# Designing an antibody against Spt4

The target is transcription elongation factor Spt4 from Thermococcaceae: MAKERACRHCHYITTEDRCPVCGSRDLSDDWFDLVIVLDVESRIAKKLRESIPEAAKVPGKYAIRVR

The starting antibody Fv (heavy and light chains numbered sequentially and prefixed H: and L:, with target residues unprefixed) is: VH: QVQLVQSGAEVKKPGASVKVSCKGSGYTFTSYFMHWVRQAPGQRLEWIGEIHPKHGIARYNQKFKGRVTLTVDISASTAYMELSSLRSEDTAVYYCARERRGSSGLDIWGQGTLVTVSS VL: DVVMTQSPLSLPVTPGEPASISCRSSQSVQERDGNLHLNWYLQKPGQSPQLLIYGASNRFSGVPDRFSGSGSGTDFTLKISRVEAEDVGVYYCMQGLHMPPTFGQGTKVEIK

A model of the two together, with the target as the first chain:
């Protein structure tokens, strides 16, 4: 199974070696607190962007904390 | 076999737009960044932009100042580059190229599409 | 933009002899994790570019072992140990770390 990593920039979770959302290669396997975003205009998506402005611009899995 | 096949040559007048297609085959289209690069006659290669097909997110060279739009059609495994407000200096061969996994190298290139802009 | 500077710009060679091409970047092309984003391409006459070397020193699949890349930081070299007739064309270096990705001027290798 390909290992899921979180982008340090936008916190998107991916198995790719480059973030498909922001293009960053700075990915971490040390991440926590999964949030699933189905609607980018949802309350949870907006709340996530309060702390991580680049997050939740597309549907997907996001980590609240990335190390 | 992995390949990228581009649409045919175009002749355009200044001020027009052109849309070049790039069909990928032999690989998982939605798992690779697609790049667009051009080469004016006798000039070096110039990067235009990139798009990741999964969500259709594109990034552009600021030199084009909003004249370029990159899109994909996932069901057709095809990427598109549209360049508007054409000028004579936009005359070039336009390439699509796939970014390999694990590096920034562009491992598969289309055959190129000559776009000629003349009055 | 990161400027990529190649030297020489024209390189006439005799078949069977070595060739060496330099590429220098105006900024480091090394990522935080140590990966180098320096790539080499060959564009044969009338053809699309083809990838030769990625990550400064890794030969792409199917590239003959007479091609080798080296370097770090801002200073990189492509070497051809024994030039063959099919090696003629224009060689480009490219940095893929900094937005926008940028290419060198090209080095035209031709048989003299």
């Amino acid at each position: 199974m390909a290992k899921e990593r979180a982008c340090r920039h936008c916190h998107y979770i991916t198995t790719e070696d480059r973030c498909p959302v922001c293009g960053s290669r700075d990915l971490s396997d040390d991440w926590f607190d999964l949030v699933i975003v189905l609607d980018v205009e949802s309350r949870i998506a907006k709340k996530l962007r309060e702390s991580i402005p680049e997050a939740a611009k597309v549907p997907g899995k996001y980590a609240i904390r990335v190390r | 076999q992995v390949q990228l096949v581009q649409s045919g040559a175009e002749v355009k007048k200044p001020g027009a737009s052109v849309k070049v297609s790039c069909k990928g085959s032999g690989y998982t289209f939605t798992s690779y960044f697609m790049h667009w690069v051009r080469q004016a006659p006798g000039q070096r290669l110039e990067w235009i932009g990139e798009i990741h097909p999964k969500h259709g997110i594109a990034r552009y060279n600021q030199k084009f100042k909003g004249r370029v739009t990159l899109t994909v059609d996932i069901s057709a495994s095809t990427a598109y580059m549209e360049l508007s407000s054409l000028r004579s200096e936009d005359t070039a061969v336009y390439y699509c190229a796939r970014e390999r996994r694990g590096s920034s190298g562009l491992d598969i290139w289309g055959q190129g599409t000559l776009v000629t802009v003349s009055s | 933009d990161v400027v990529m500077t190649q030297s020489p710009l024209s390189l006439p060679v005799t078949p069977g002899e070595p060739a060496s091409i330099s590429c220098r970047s105006s900024q480091s092309v090394q990522e935080r994790d140590g990966n180098l984003h320096l790539n080499w391409y060959l564009q044969k006459p009338g053809q699309s570019p083809q990838l030769l070397i990625y990550g400064a020193s890794n030969r792409f699949s199917g590239v003959p072992d007479r091609f080798s890349g080296s370097g770090s930081g801002t200073d990189f070299t492509l070497k051809i140990s024994r030039v063959e007739a099919e090696d003629v064309g224009v060689y480009y270096c490219m940095q893929g770390l900094h937005m926008p990705p940028t290419f060198g001027q090209g080095t035209k290798v031709e048989i003299k």

All structures and binding effects here are computed, not measured.

## Design 1

H:E50 forms a salt bridge with target R18, and H:S104 grazes R25. What do E to D at position H:50 and S to I at position H:104 do to target engagement?

Engagement is predicted to weaken. H:D50 keeps the bridge and H:I104 stays marginal. H:I57 gains packing, but H:H52 leaves P20 and H:H55 loses Y12 and V58. The shorter acid may reach R18 only by shifting the interface.

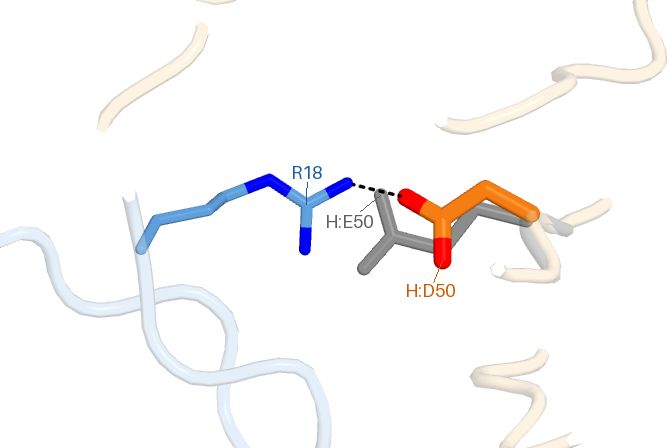
E to D at H:50 beside R18, with the old binder laid onto the new pose (old side chain gray, new orange, target residues blue). Each close-up shows one of several predicted models, with close polar atoms joined by dashes; the text goes by what most predictions agree on, which may be fewer bonds.

## Design 2

H:F33 rests against R18 and P20, while H:H52 hydrogen-bonds to E16 and also touches P20. Will the target be bound less tightly after F to E at position H:33 and H to V at position H:52?

Yes, far less tightly, by prediction. The variant cannot be placed reliably, so its contacts are unknown. Removing both rings around P20 plausibly strips away important packing.

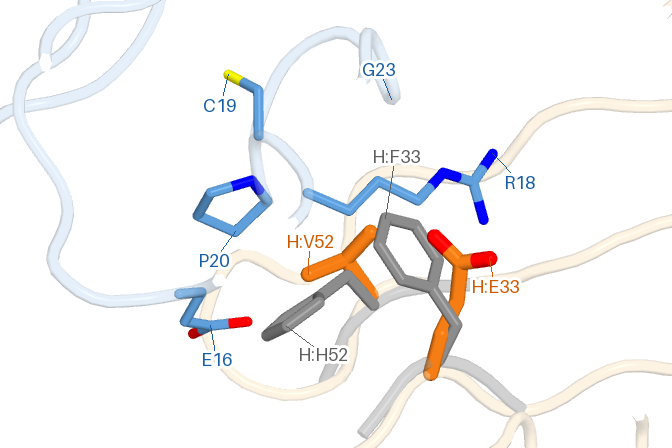
F to E at H:33 and H to V at H:52, laid onto the earlier pose near E16, R18 and P20.

## Design 3

H:H52 hydrogen-bonds to E16, and H:R101 lies against that same glutamate. True or false: H to F at position H:52 with R to K at position H:101 strengthens binding?

False; predicted binding is essentially unchanged, and the start remains the running best. H:F52 packs against E16 and P20 without the hydrogen bond, while H:K101 forms a salt bridge with E16. The gain may offset the loss.

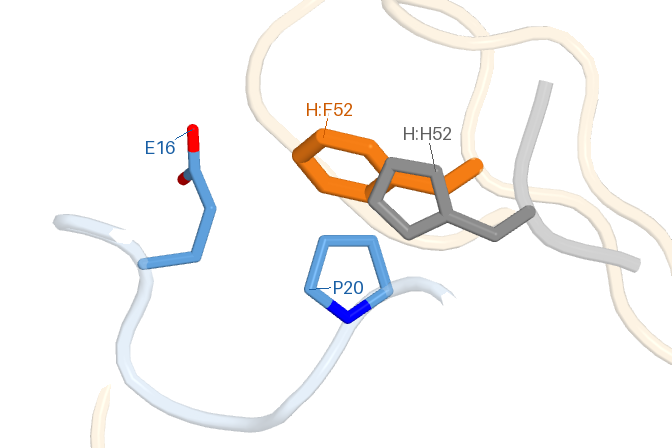
H to F at H:52, with E16 and P20.

## Design 4

H:F33 covers R18 and P20, and L:H37 leans on R25. Are F to A at position H:33 and H to V at position L:37 a help, a hindrance, or neither?

A predicted hindrance. H:A33 hardly reaches R18, and L:V37 has no lasting contact. H:H55 loses Y12 and V58, although new contacts include a salt bridge from H:K54 to E16. Small side chains probably cannot replace the broad surfaces that rings offer the two arginines.

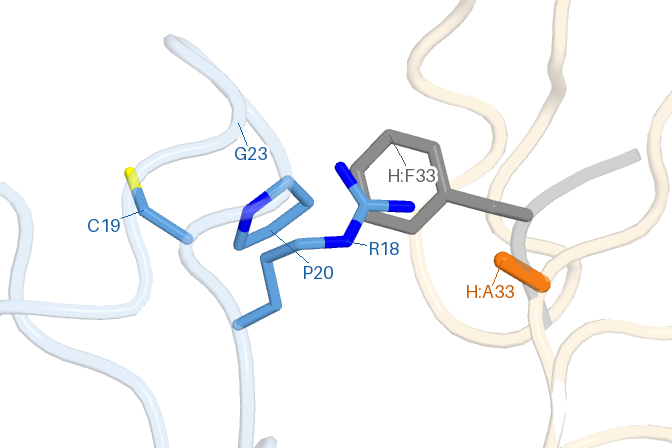
F to A at H:33, with R18 and P20.

## Design 5

H:H52 contacts E16 and P20, whereas L:Q30 has no stable target contact. Should H to Y at position H:52 with Q to L at position L:30 be considered a gain-of-binding variant?

No, it is predicted to lose much binding. H:Y52 preserves the histidine's contacts and L:L30 stays off the target. H:R59 gains packing against G23, but its hydrogen bond to V21 disappears, as does that from H:H55 to Y12. The larger ring may displace its neighbours, though the contacts hardly explain so large a drop.

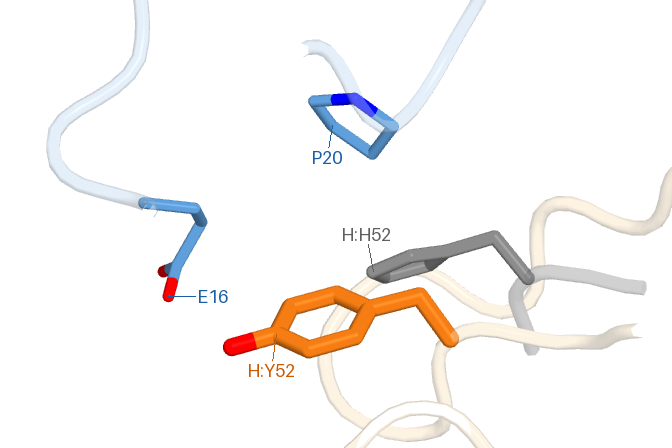
H to Y at H:52, with E16 and P20.

## Design 6

H:S103 skims D17 and R25, and H:S104 skims R25. What follows for engagement from S to W at position H:103 and S to E at position H:104?

Weaker engagement is expected. Both new residues only brush R25, and the glutamate forms no salt bridge. Packing around P20 grows, but H:H55 loses V58, H:R59 its bond to V21, and L:E31 its contact with R25. The added bulk and charge seem to disturb the fit without finding partners.

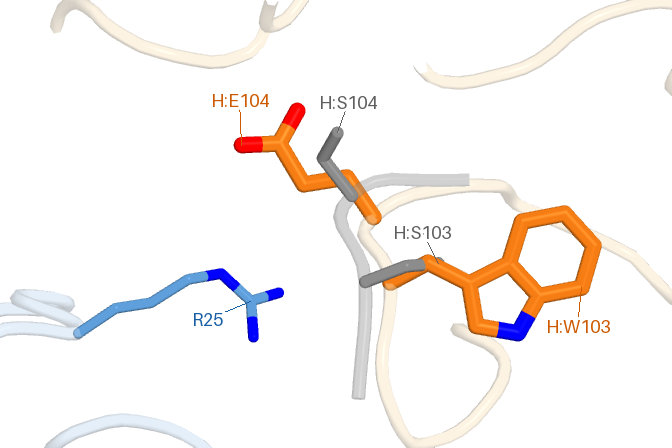
S to W at H:103 and S to E at H:104, with R25.

## Design 7

H:H52 sits against E16 and P20, while H:S103 lightly touches D17 and R25. Will the target be held less tightly after H to R at position H:52 and S to Q at position H:103?

Yes, modelled binding is much weaker, and no dependable pose emerges. Arginine could in principle pair with E16, but it may be too long for this site. Its effect cannot be separated from the glutamine's.

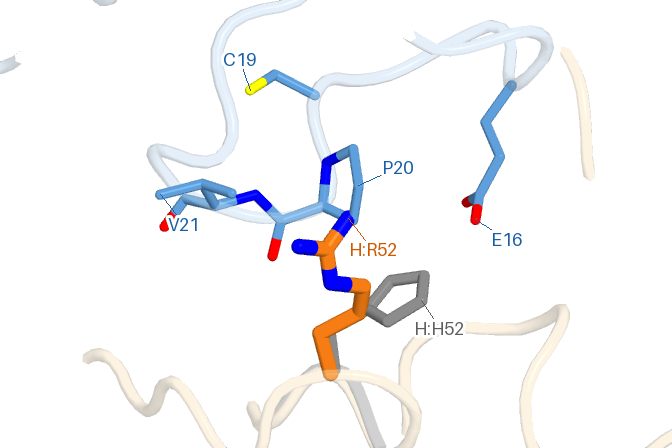
H to R at H:52, laid onto the earlier pose near E16, P20 and V21.

## Design 8

H:I57 grazes P20, V21 and V58, and L:E31 lies against R25. True or false: I to V at position H:57 with E to D at position L:31 strengthens binding?

True, predicted binding improves, and both substitutions enter the running best. H:V57 keeps the same light contacts, while L:D31 no longer touches the target consistently. Each side chain loses a carbon and keeps its chemical character, but the contacts do not explain the gain.

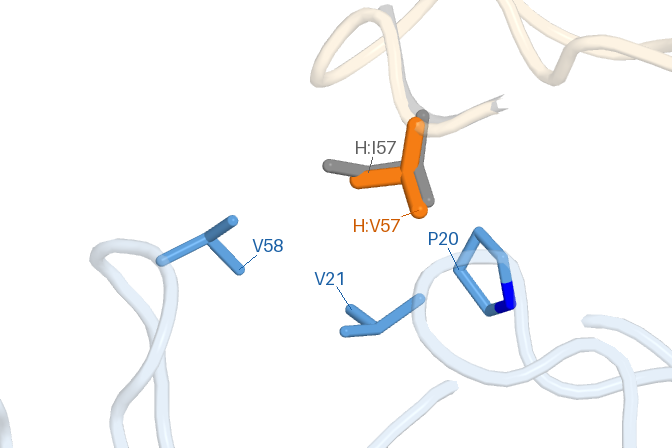
I to V at H:57, with P20, V21 and V58.

## Design 9

H:H52 contacts E16 and P20, and the backbone of H:G102 hydrogen-bonds to D17. What is your verdict on H to K at position H:52 with G to Y at position H:102: help, hindrance, or neither?

A hindrance, as computed. H:K52 forms a salt bridge with E16 and still touches P20. H:Y102 keeps the backbone bond and packs against D17, which also pairs with H:R101. However, H:F33 loses P20 and H:H55 loses Y12 and V58, which may outweigh the new charge pairs.

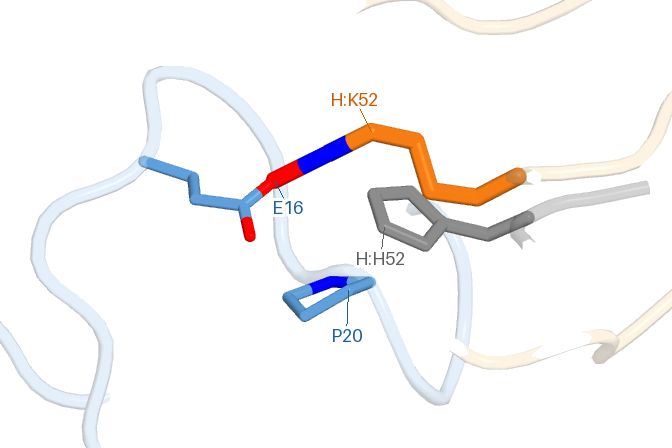
H to K at H:52, with E16 and P20.

## Design 10

E16 receives a hydrogen bond from H:H52 and packing from H:R101. Does H to Y at position H:52 with R to K at position H:101 make a gain-of-binding variant?

No, it is expected to lose binding. H:K101 bridges to E16, while H:Y52 touches P20 but makes no hydrogen bond to E16. Tyrosine also featured in design 5, and this lysine was tolerated in design 3, so the tyrosine is the likelier cause.

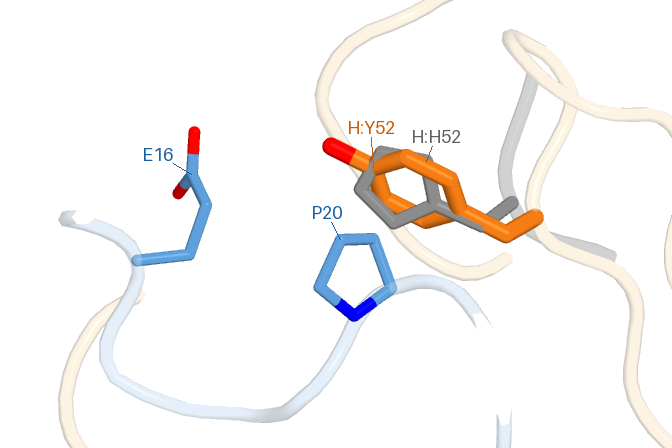
H to Y at H:52, beside E16 and P20.

## Design 11

H:F33 lies across R18 and P20, and H:S103 just reaches R25. How does engagement respond to F to W at position H:33 and S to T at position H:103?

It weakens in the prediction. H:W33 keeps both contacts and adds G23, while H:T103 stays peripheral. H:R59 loses its bond to V21 and its packing against C22, suggesting that the larger ring crowds this target loop.

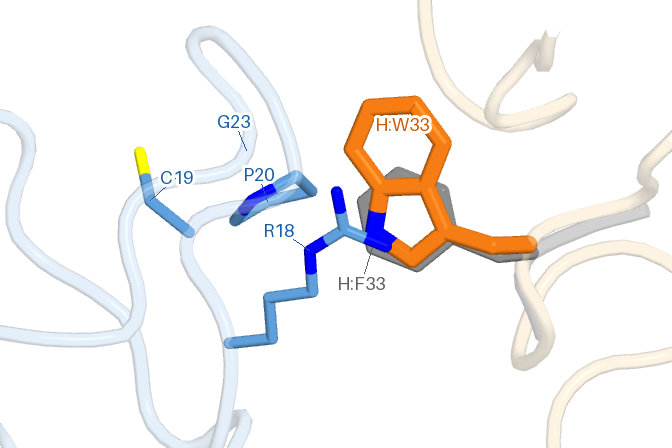
F to W at H:33, with R18, P20 and G23.

## Design 12

H:H35 brushes R18, while H:H55 hydrogen-bonds to Y12 and rests on V58. Will binding be looser after H to D at position H:35 and H to W at position H:55?

Yes, it is predicted to be far looser. H:W55 keeps both contacts and adds P59, H:D35 has no persistent target contact, and H:R59 trades its bond to V21 for one to G23. The contacts do not account for so large a loss. An acid at H:35, a position usually tucked into the antibody, may be costly.

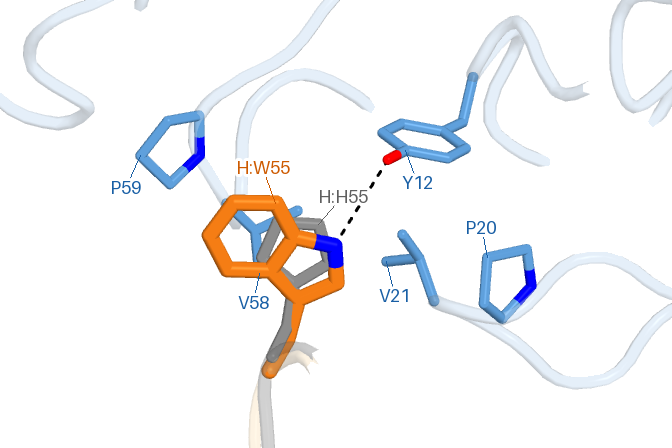
H to W at H:55, with Y12, V58 and P59.

## Design 13

H:F33 touches R18 and P20, and H:H55 touches Y12 and V58. True or false: F to Y at position H:33 with H to L at position H:55 strengthens binding?

False; computed binding gets weaker. H:Y33 keeps R18 and hydrogen-bonds to the C19 backbone, but gives up P20. H:L55 settles against P20 and V21 instead of its former partners. Leucine's side chain cannot hydrogen-bond to Y12, which may contribute to the loss.

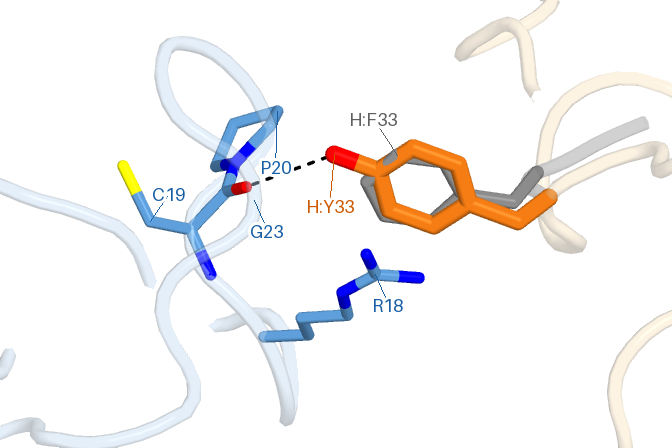
F to Y at H:33, with R18, C19 and P20.

## Design 14

H:K54 grazes Y12, and L:G96 grazes R25. Do K to T at position H:54 and G to E at position L:96 help, hinder, or do neither?

They are predicted to hinder greatly. H:T54 makes no lasting contact, and L:E96 still only skims R25. Among other shifts, H:R59 moves from V21 to G23, and H:E99 loses its salt bridge with R25. A long acid in place of glycine may disrupt that pair without supplying another.

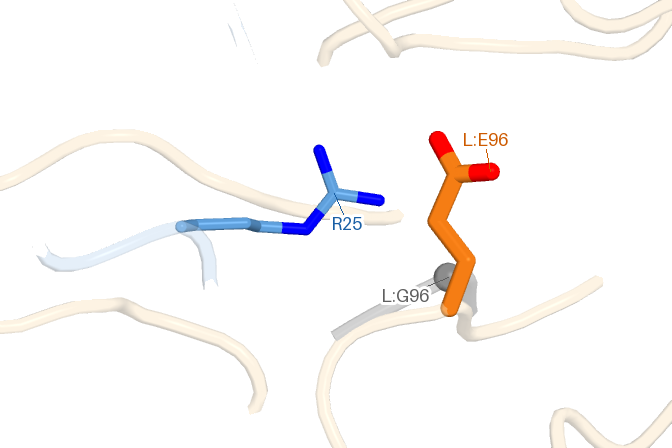
G to E at L:96, with R25.

## Design 15

H:V57 lightly touches P20, V21 and V58, and L:G96 borders R25. Should V to D at position H:57 with G to D at position L:96 count as a gain of binding?

No, predicted binding falls sharply, and the complex cannot be modelled with confidence. Aspartate probably suits the nonpolar patch beside H:57 poorly. Together with design 14, the result also casts suspicion on acids at L:96.

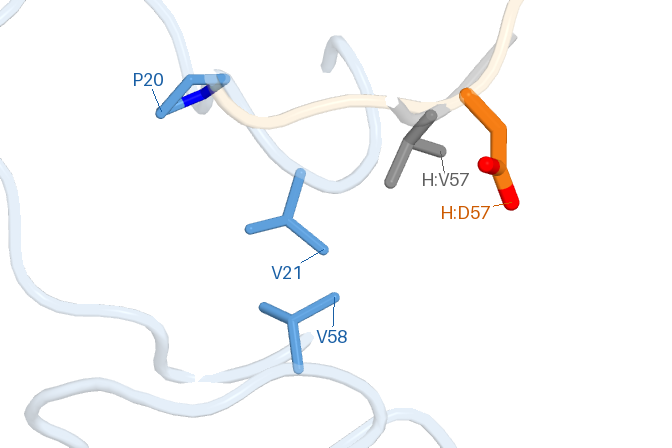
V to D at H:57, laid onto the earlier pose near P20, V21 and V58.

## Design 16

H:R101 rests against E16, and the H:G102 backbone hydrogen-bonds to D17. What consequence for engagement do you expect from R to K at position H:101 and G to N at position H:102?

Stronger engagement is predicted, and this becomes the running best. H:K101 forms salt bridges with both E16 and D17, while H:N102 preserves the backbone bond. Pairing with both acids probably outweighs a new like-charge approach between H:E99 and D17. Lysine bridged only to E16 in designs 3 and 10, so its surroundings may matter, and neither substitution can take sole credit.

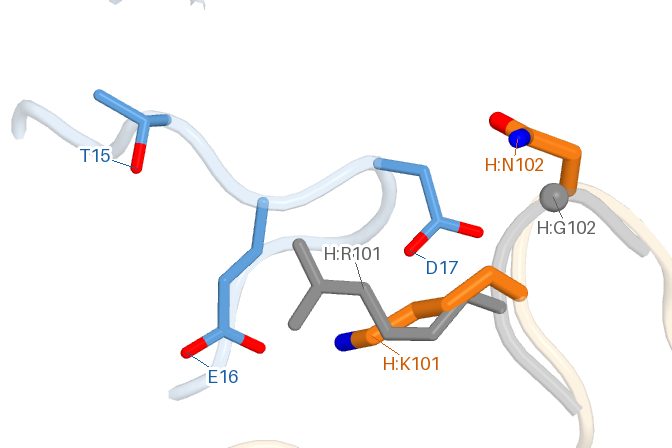
R to K at H:101 and G to N at H:102, with T15, E16 and D17.

## Design 17

H:R59 hydrogen-bonds to the backbone of V21 and C22 and packs against C22, but lies near the like charge of R18. H:S104 brushes R25. Will the target be bound less tightly after R to Y at position H:59 and S to R at position H:104?

Yes, much less tightly in the prediction, with no trustworthy pose. Tyrosine probably cannot reproduce arginine's backbone bonds, and H:R104 may repel R25.

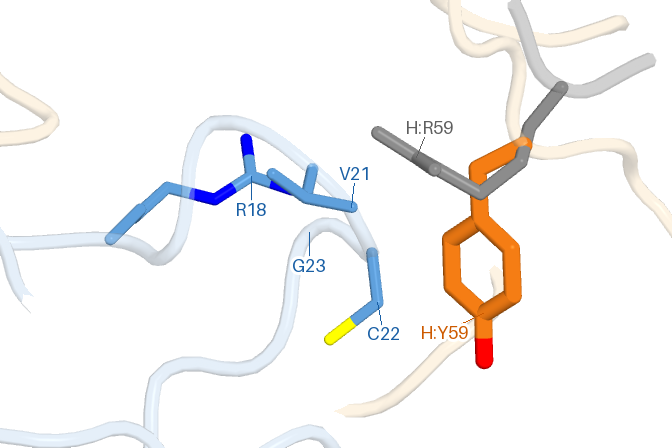
R to Y at H:59, laid onto the earlier pose near R18, V21 and C22.

## What this target wants

The overall best is design 16, which is predicted, with a confident interface, to bind better than the start. It carries I to V at H:57, R to K at H:101, G to N at H:102 and E to D at L:31.

Its sequence is: VH: QVQLVQSGAEVKKPGASVKVSCKGSGYTFTSYFMHWVRQAPGQRLEWIGEIHPKHGVARYNQKFKGRVTLTVDISASTAYMELSSLRSEDTAVYYCARERKNSSGLDIWGQGTLVTVSS VL: DVVMTQSPLSLPVTPGEPASISCRSSQSVQDRDGNLHLNWYLQKPGQSPQLLIYGASNRFSGVPDRFSGSGSGTDFTLKISRVEAEDVGVYYCMQGLHMPPTFGQGTKVEIK

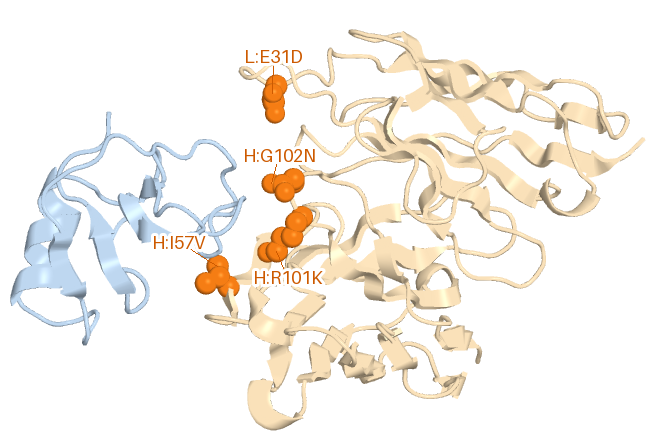
The final complex, with the target pale blue, the binder pale orange and side chains that differ from the start as orange spheres.

The predictions favor matching the charges along the target loop from E16 to D26. Acids at H:50 and H:99 hold R18, with H:E99 also reaching R25. Lysine at H:101, alongside asparagine at H:102, pairs with E16 and D17. In the final model, L:R32 also bridges to D26.

They also favor keeping the original rings: H:F33 against R18 and P20, H:H52 against E16 and P20, H:H55 against Y12 and V58, and L:H37 against R25. Arginine at H:59 supplies hydrogen bonds to the V21 and C22 backbone, and a small nonpolar residue suits H:57.

Because substitutions came in pairs, individual cautions are inferences. The predictions argue against resizing H:F33, replacing H:H55 or H:R59, enlarging the serines at H:103 and H:104, or putting acids at H:35, H:57 or L:96. At H:52, phenylalanine was the only replacement seen without a predicted loss. Extra contacts often came at the expense of existing ones, so the predictions favor modest substitutions that leave this network intact.